Nanobody mutations against a Pseudomonas antibiotic biosynthesis monooxygenase family protein

Target sequence: MIIEVADIEVAAERQEEFAKAIVRGVETVISKADGYQGYQVLHGIESPGRFLLQIKWKTLENHTVDFRQSEAFSEWRSIVGPFFLRPPIVEHFSVIS

Starting nanobody binder, numbered sequentially along the chain: DVQLVESGGGLVQPGGSLRLSCAASGDLSRNYLMGWYRQAPGKQRELVATINAKGKTFYADSVKGRFTISRDNAKNTVYLQMNSLRPEDTAVYYCNADGLGKRRRFADYWGQGTLVTVSS

Predicted starting complex, target first:
């Protein structure tokens, strides 16, 4: 099991709109992907335009190959991509505890 | 790094056609999702179309049946054929590449944009 972490920056004045969009994008699109095992969205307290999207994947390739090369990824980008001020930083972690 | 340069924009009458091109300086055959977005004055940028490395396409509802995205990986080029153009298609069109960049980090590249004006 792997945790994807996407560090996203949006305009602060769009934070409420984005919070709704990212939740909808996960629940309607990413949640149907093979290997999806859950998510959490964190909203920056010190930086109101900063969000962390955390997704559990069964395998790394479920995200980096299967999802990223799917038609669903395009649908995801249509929902959230317009908000990005800069490319999100996307990394993967294994869980220790 | 990848650089994206759009071309093919211009002034066209309603019902006309244009073909946009996006030339990339990098190898587009790696798992890059390529796409076109557009932004009209005073509006938010919106997705128009995407094409993945395997040639699978996605279109916004507003352009389905009128626009066609294609890619030529040998030429590192993505195209947007726009038919039956309408005044509401007037926008700056941006090319986008999203995928696994150097050092196995995901990267999201944008071109400078090309203006499409649909007006009589």
């Amino acid at each position: 099991m792997i945790i994807e972490v996407a560090d996203i920056e949006v305009a602060a004045e769009r934070q409420e709109e984005f919070a709704k969009a990212i939740v909808r994008g996960v629940e309607t699109v990413i949640s149907k992907a093979d290997g999806y095992q859950g998510y959490q969205v964190l909203h920056g307290i010190e930086s109101p335009g900063r969000f962390l999207l955390q997704i559990k994947w069964k395998t790394l390739e479920n995200h980096t190959v299967d999802f990223r090369q799917s038609e669903a990824f395009s649908e995801w980008r249509s929902i959230v991509g317009p908000f990005f001020l800069r490319p999100p930083i996307v990394e993967h972690f294994s869980v220790i505890s | 790094d990848v650089q994206l340069v759009e071309s093919g924009g211009g002034l066209v009458q309603p019902g006309g056609s244009l073909r946009l091109s996006c030339a990339a300086s990098g190898d587009l055959s790696r798992n890059y999702l390529m796409g076109w977005y557009r932004q009209a004055p005073g509006k938010q940028r919106e997705l128009v179309a995407t094409i993945n490395a395997k040639g699978k396409t996605f279109y916004a509802d507003s352009v389905k049946g009128r626009f066609t995205i294609s890619r030529d990986n040998a030429k590192n080029t993505v195209y947007l054929q726009m038919n039956s153009l309408r005044p509401e298609d007037t926008a700056v069109y941006y090319c986008n590449a999203d995928g696994l960049g150097k050092r196995r980090r995901f990267a999201d590249y944008w071109g400078q944009g090309t203006l499409v004006t649909v007006s009589s």

All structures and binding outcomes here are computed from modelled interfaces, and none is measured.

Step 1. Problem: Binder D98, in CDR3, forms salt bridges with target R68 and R77 and packs against target F73. Does D98E strengthen predicted binding? Solution: No, predicted binding gets weaker, and the starting design remains the baseline. The variant cannot be placed on the target with confidence. Glutamate keeps the charge but adds a methylene group, so side-chain length may matter between these helical arginines.

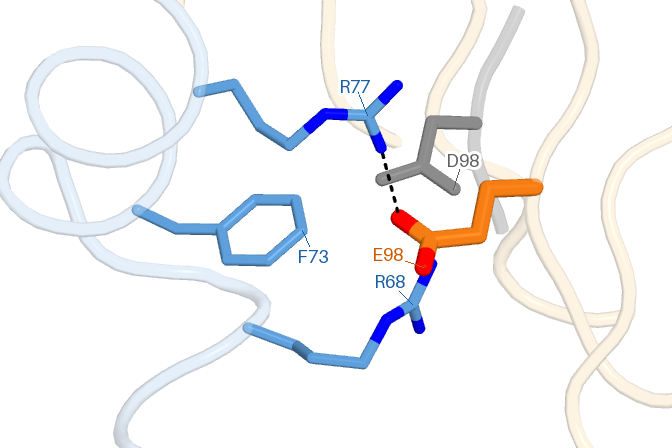
D98E near target R68, F73 and R77, with the old side chain gray, the new one orange and target residues blue. These views use one predicted model apiece and draw its polar contacts as dashes; some don't hold up in repeat predictions, and the text doesn't count them.

Step 2. Problem: Binder K54, in CDR2, only grazes target Q69. How would you describe the predicted impact of K54T on binding? Solution: Negligible, most likely, so the baseline stands. T54 has no lasting target contact, and binder Q44 stops packing against target R14. The lysine probably contributes little at this edge of the interface.

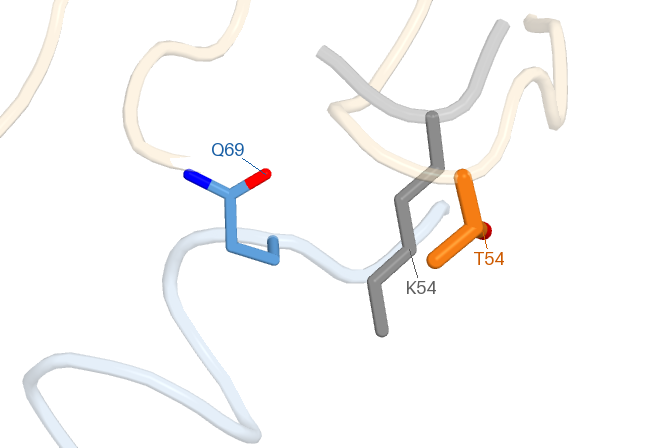
K54T near target Q69.

Step 3. Problem: Binder R105, in CDR3, forms a salt bridge with E91 on a target strand. Does R105L undermine what the baseline does well against the target? Solution: Yes, it is predicted to undermine binding and is dropped. No reliable pose emerges. Leucine can neither pair with a carboxylate nor hydrogen bond through its side chain, so it may be a poor neighbor for target E91.

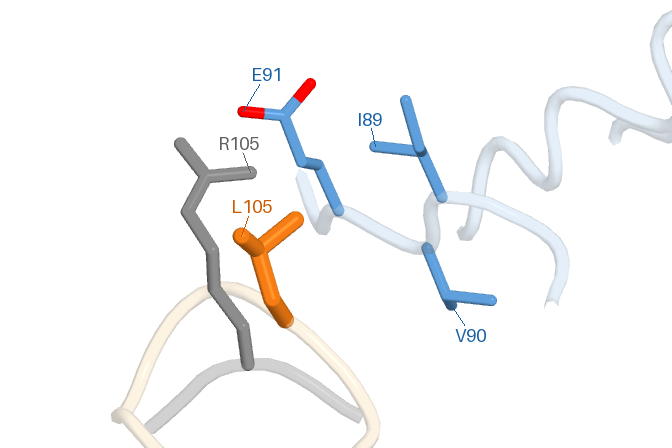
R105L near target I89, V90 and E91.

Step 4. Problem: Binder D98 bridges target R68 and R77 beside target F73. Is the D98W variant predicted to improve on the baseline? Solution: No, it is a predicted step backward and is set aside. Its placement is too uncertain to assign contacts. A bulky, neutral indole plausibly fits badly where a small anion meets the arginines.

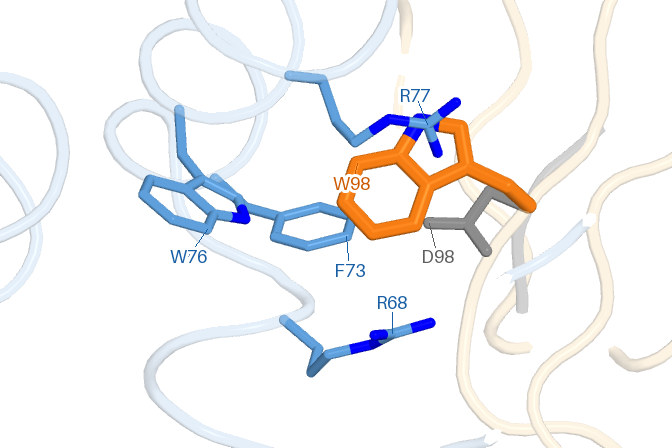
D98W, laid onto the earlier design's pose, near target R68, F73, W76 and R77.

Step 5. Problem: In CDR3, binder D98 pairs with target R68 and R77, while binder F106 packs against target H63, T64, R68, V90 and H92. Following D98Q and F106Q together, how does the binder compare with the baseline? Solution: It is predicted to bind worse, and neither mutation is kept. The model finds no dependable arrangement for the complex. The pair removes both a negative charge and a well-packed ring; either loss could matter, and this step cannot separate them.

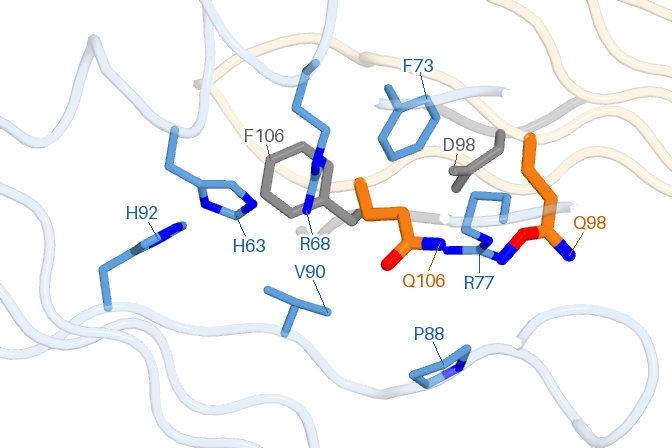
F106Q and D98Q near target H63, R68, F73, R77, P88, V90 and H92.

Step 6. Problem: Binder N31, in CDR1, rests against target Q69. Would the N31F variant be a stronger or a weaker candidate for binding? Solution: Neither; it seems equivalent in the prediction, and N31 stays. The pose is uncertain, so there is no telling whether the ring finds a partner or why the outcome holds level.

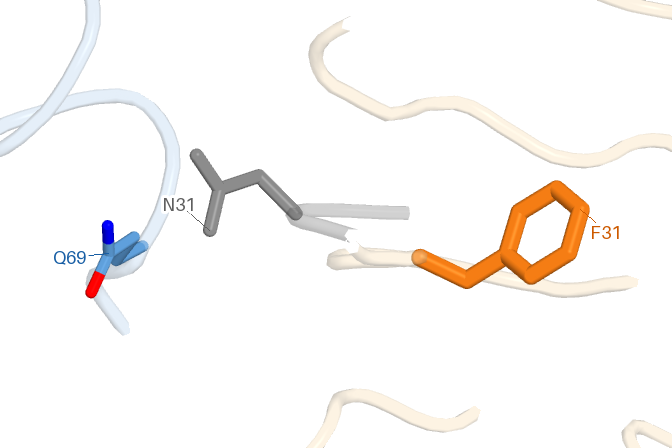
N31F near target Q69.

Step 7. Problem: Binder F58, in CDR2, lies against S74 and E75 on a target helix. Does F58Y strengthen predicted binding? Solution: No, predicted binding stays about the same, and the baseline is unchanged. Y58 still packs against target S74 but no longer against E75. The shared aromatic ring probably does the work, since the added hydroxyl gains no hydrogen bond to the target.

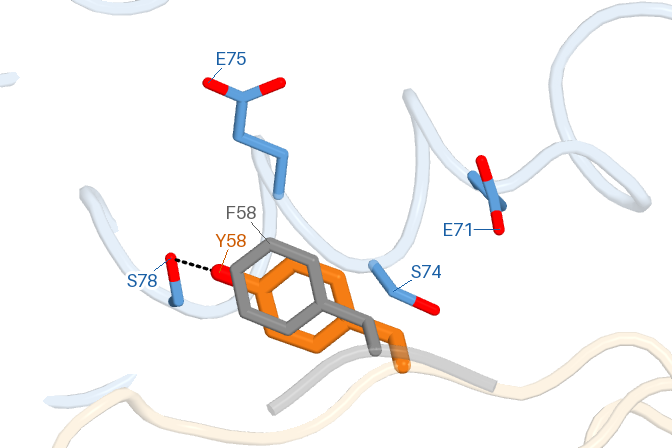
F58Y near target E71, S74, E75 and S78.

Step 8. Problem: Binder K56, in CDR2, packs against target E71. How would you describe the predicted impact of K56T? Solution: Negligible, most likely, and it is not carried forward. T56 makes no steady contact with the target. Although lysine and glutamate have opposite charges, the baseline shows no salt bridge between them, which may explain why the lysine is dispensable.

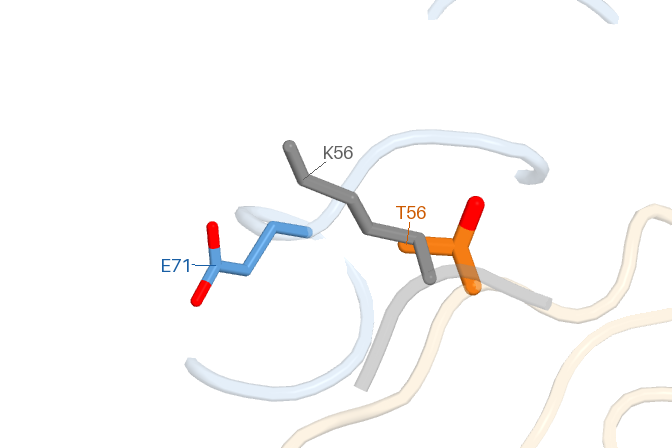
K56T near target E71.

Step 9. Problem: Binder K56 touches target E71, while binder A107, in CDR3, has no steady target contact. Do K56I and A107V together undermine what the baseline does well? Solution: No, they are predicted to build on it, and the double mutant becomes the baseline. Neither new side chain holds a consistent target contact here, so the contacts do not explain the gain. These beta-branched residues might help shape the binder's loops, but neither can be credited alone.

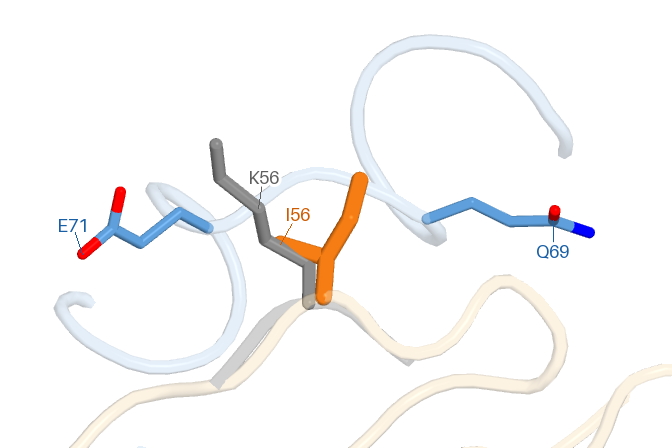
K56I near target Q69 and E71.

Step 10. Problem: Binder Y32, in CDR1, makes no lasting contact with the target. Is the Y32D variant predicted to improve on the baseline? Solution: Yes, it is a predicted improvement and becomes the new baseline. D32 forms a salt bridge with target R68. Binder R30 gains a hydrogen bond to the backbone of target T64, though it also comes close to the like-charged R68. Binder L33 gains packing against target R77, while binder T50 stops packing against target S74. The new carboxylate probably helps anchor CDR1 and may offset the repulsion between the arginines.

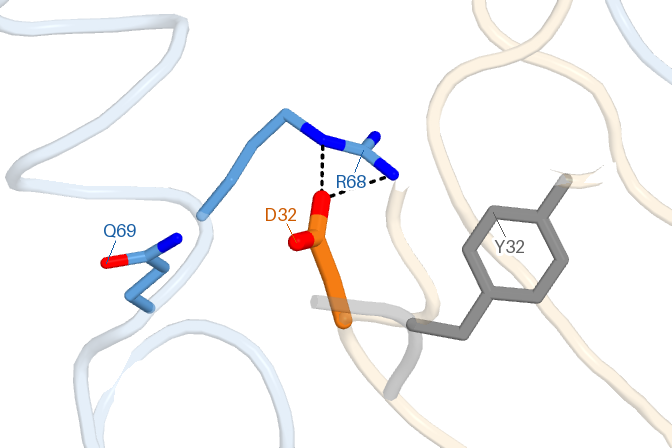
Y32D near target R68 and Q69.

Step 11. Problem: Binder D98 forms salt bridges with target R68 and R77, and binder R105 forms one with target E91. Following D98Q and R105K together, how does the binder compare with the baseline? Solution: It is predicted to bind far worse, and both mutations are discarded. Q98 packs against target F73 and R77 without salt bridges, and K105 has no steady partner. Binder L33, Y37 and L47 also lose their contacts with target R77. Neutralizing position 98 may loosen the whole network around that arginine, although R105K could share the blame.

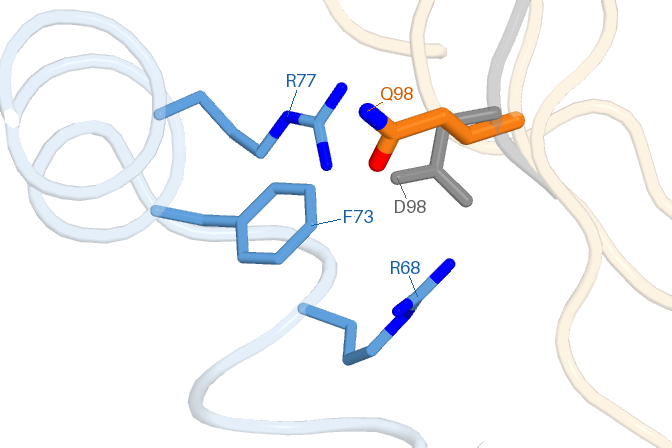
D98Q near target R68, F73 and R77.

Step 12. Problem: Binder D108, in CDR3, forms a salt bridge with target R77 and packs against P87 and P88 in a target loop. Would the D108N variant be a stronger or a weaker candidate? Solution: Weaker, it seems from the prediction, so D108 stays. N108 touches only target P87. In the binder's framework, Y37 and L47 lose contact with target R77, and R45 loses its hydrogen bond to the backbone of target F84. The amide apparently gives up the salt bridge and offers nothing in exchange.

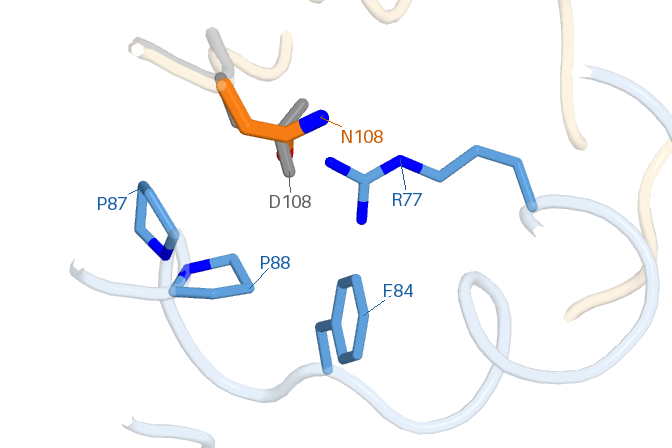
D108N near target R77, F84, P87 and P88.

Step 13. Problem: Binder F106 packs against target T64, R68 and H92, while binder D108 meets target R77, P87 and P88. Do F106D and D108L together strengthen predicted binding? Solution: No, predicted binding gets much weaker, and the baseline stands. D106 forms a salt bridge with target R68 and touches V90, while L108 touches only target P87. Binder G99 gains a backbone hydrogen bond to target R68, and binder L100 packs against target T64. However, binder R30 leaves target T64 and R68, and binder L33 leaves target R77. The new contacts probably cannot replace the lost ring and the bridge to R77, though each mutation's share is unknown.

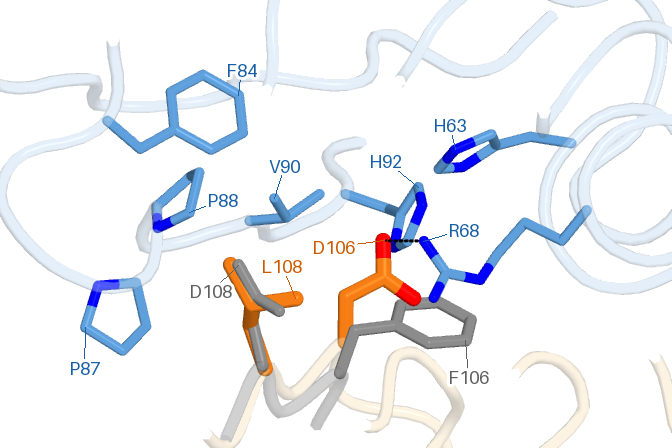
F106D and D108L near target H63, R68, F84, P87, P88, V90 and H92.

Step 14. Problem: Binder R105 pairs with target E91. How would you describe the predicted impact of R105Q? Solution: Negligible, most likely, and the baseline keeps R105. Q105 has no steady target contact; binder R45 gains packing against target P82, and binder L33 loses it against target R77. The salt bridge to E91 therefore looks dispensable. Leucine's poorer showing in step 3 may reflect a preference for polar side chains here, although that step uses a different baseline.

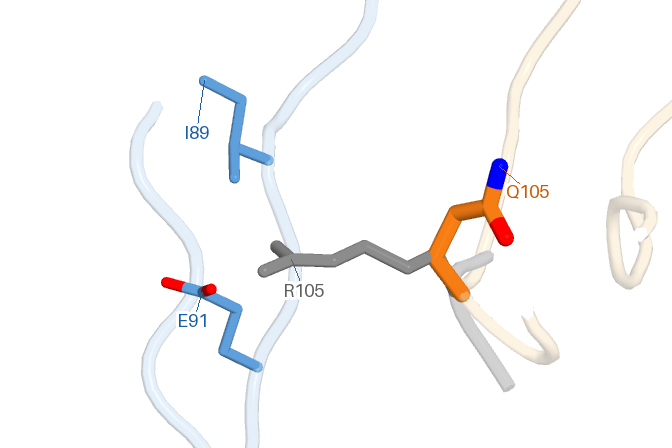
R105Q near target I89 and E91.

Step 15. Problem: Binder D108 bridges to target R77 and lies against target P87 and P88. Does D108I undermine what the baseline does well? Solution: No, it is predicted to keep pace, though it is not adopted. The salt bridge disappears, as does the hydrogen bond from binder Y37 to target R77, but I108 packs against target F84, P87 and P88. Nonpolar packing on this loop plausibly compensates for the charge. Asparagine and leucine, which touch only P87, show no such added packing.

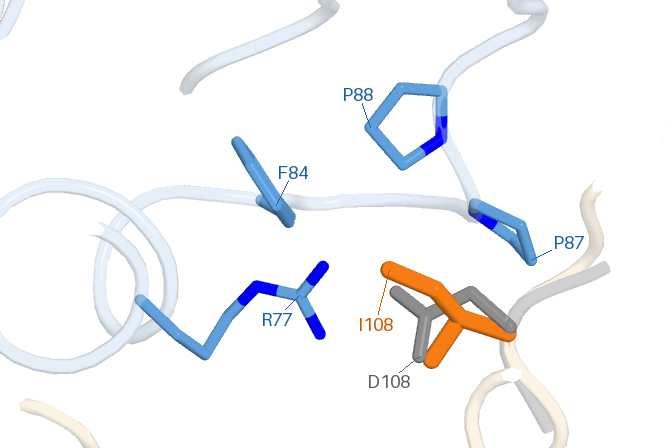
D108I near target R77, F84, P87 and P88.

Step 16. Problem: Binder L33, in CDR1, packs against F73, S74 and R77 on a target helix. Is the L33I variant predicted to improve on the baseline? Solution: No, it is a predicted step backward, and L33 stays. I33 touches the same target residues, but binder L47 stops packing against target R77 and binder D98 against target F73. Moving the branch closer to the backbone may disturb how neighboring side chains fit the helix.

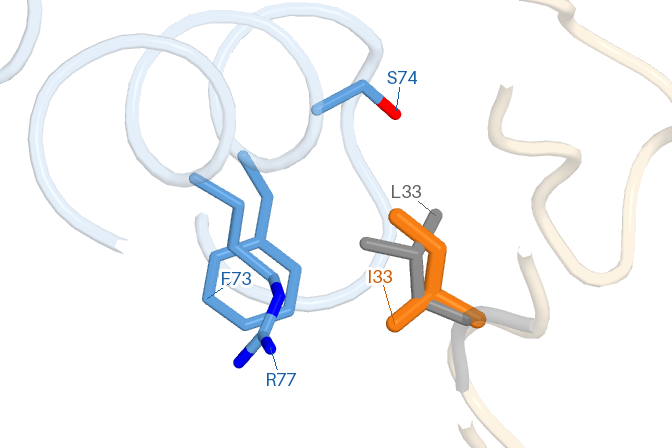
L33I near target F73, S74 and R77.

Step 17. Problem: In the current baseline, binder F58 packs against target S74, E75 and S78. Following F58W, how does the binder compare with the baseline? Solution: It is predicted to bind better, and W58 is kept. The indole packs against target S74 and S78 but not E75, and binder L33 loses its packing against target R77. These contacts do not account for the gain. A broader ring may cover the small serines more fully than phenylalanine or tyrosine can.

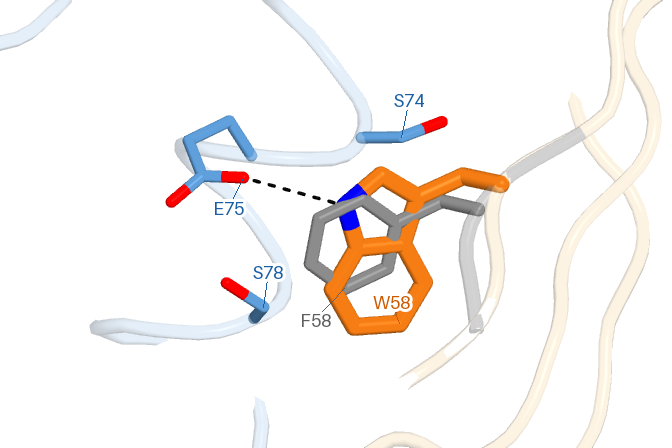
F58W near target S74, E75 and S78.

The best design overall carries Y32D, K56I, F58W and A107V. It is predicted to bind far better than the starting nanobody, with moderate confidence in the modelled interface.

Final binder sequence: DVQLVESGGGLVQPGGSLRLSCAASGDLSRNDLMGWYRQAPGKQRELVATINAKGITWYADSVKGRFTISRDNAKNTVYLQMNSLRPEDTAVYYCNADGLGKRRRFVDYWGQGTLVTVSS

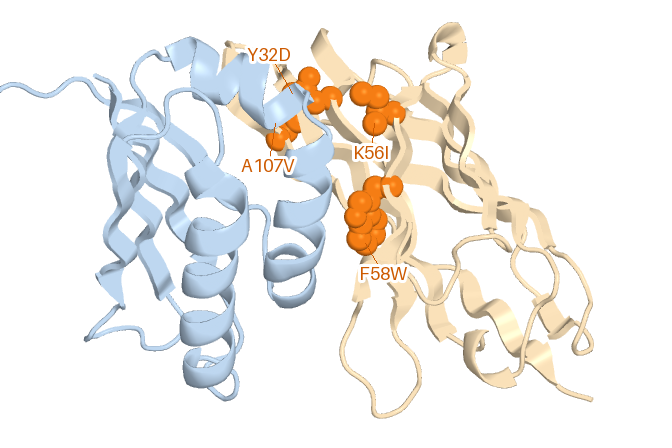
The whole final complex, with the target pale blue, the binder pale orange and the side chains that differ from the start shown as orange spheres.

Against this target, the predictions favor short acidic side chains facing target R68 and R77. Binder D98 reaches both arginines, and every variant that replaces it fares worse, even with glutamate. Binder D32 adds a favorable salt bridge to R68. Binder position 108 accepts either aspartate, which pairs with R77, or isoleucine, which packs against the target's F84, P87 and P88.

The predictions also favor well-shaped packing around these charges: leucine at binder 33 against target F73, and tryptophan at binder 58 over target S74 and S78. Binder F106, against target T64, R68 and H92, seems worth keeping, though it is never mutated alone. I56, which touches target E71 in the final model, and V107 are supported only as a pair. Framework residues Y37, Q44, R45 and L47 extend the modelled interface across target R14, E17 and the stretch from R77 to F84, but are untested. Binder positions 31 and 54 tolerate the mutations tried, and 105 does about equally well with arginine or glutamine.

The changes to avoid, according to the predictions, are lengthening or neutralizing binder D98, and placing isoleucine at binder 33, leucine at 105 or asparagine at 108. The pairings D98Q with R105K and F106D with D108L carry the largest predicted costs.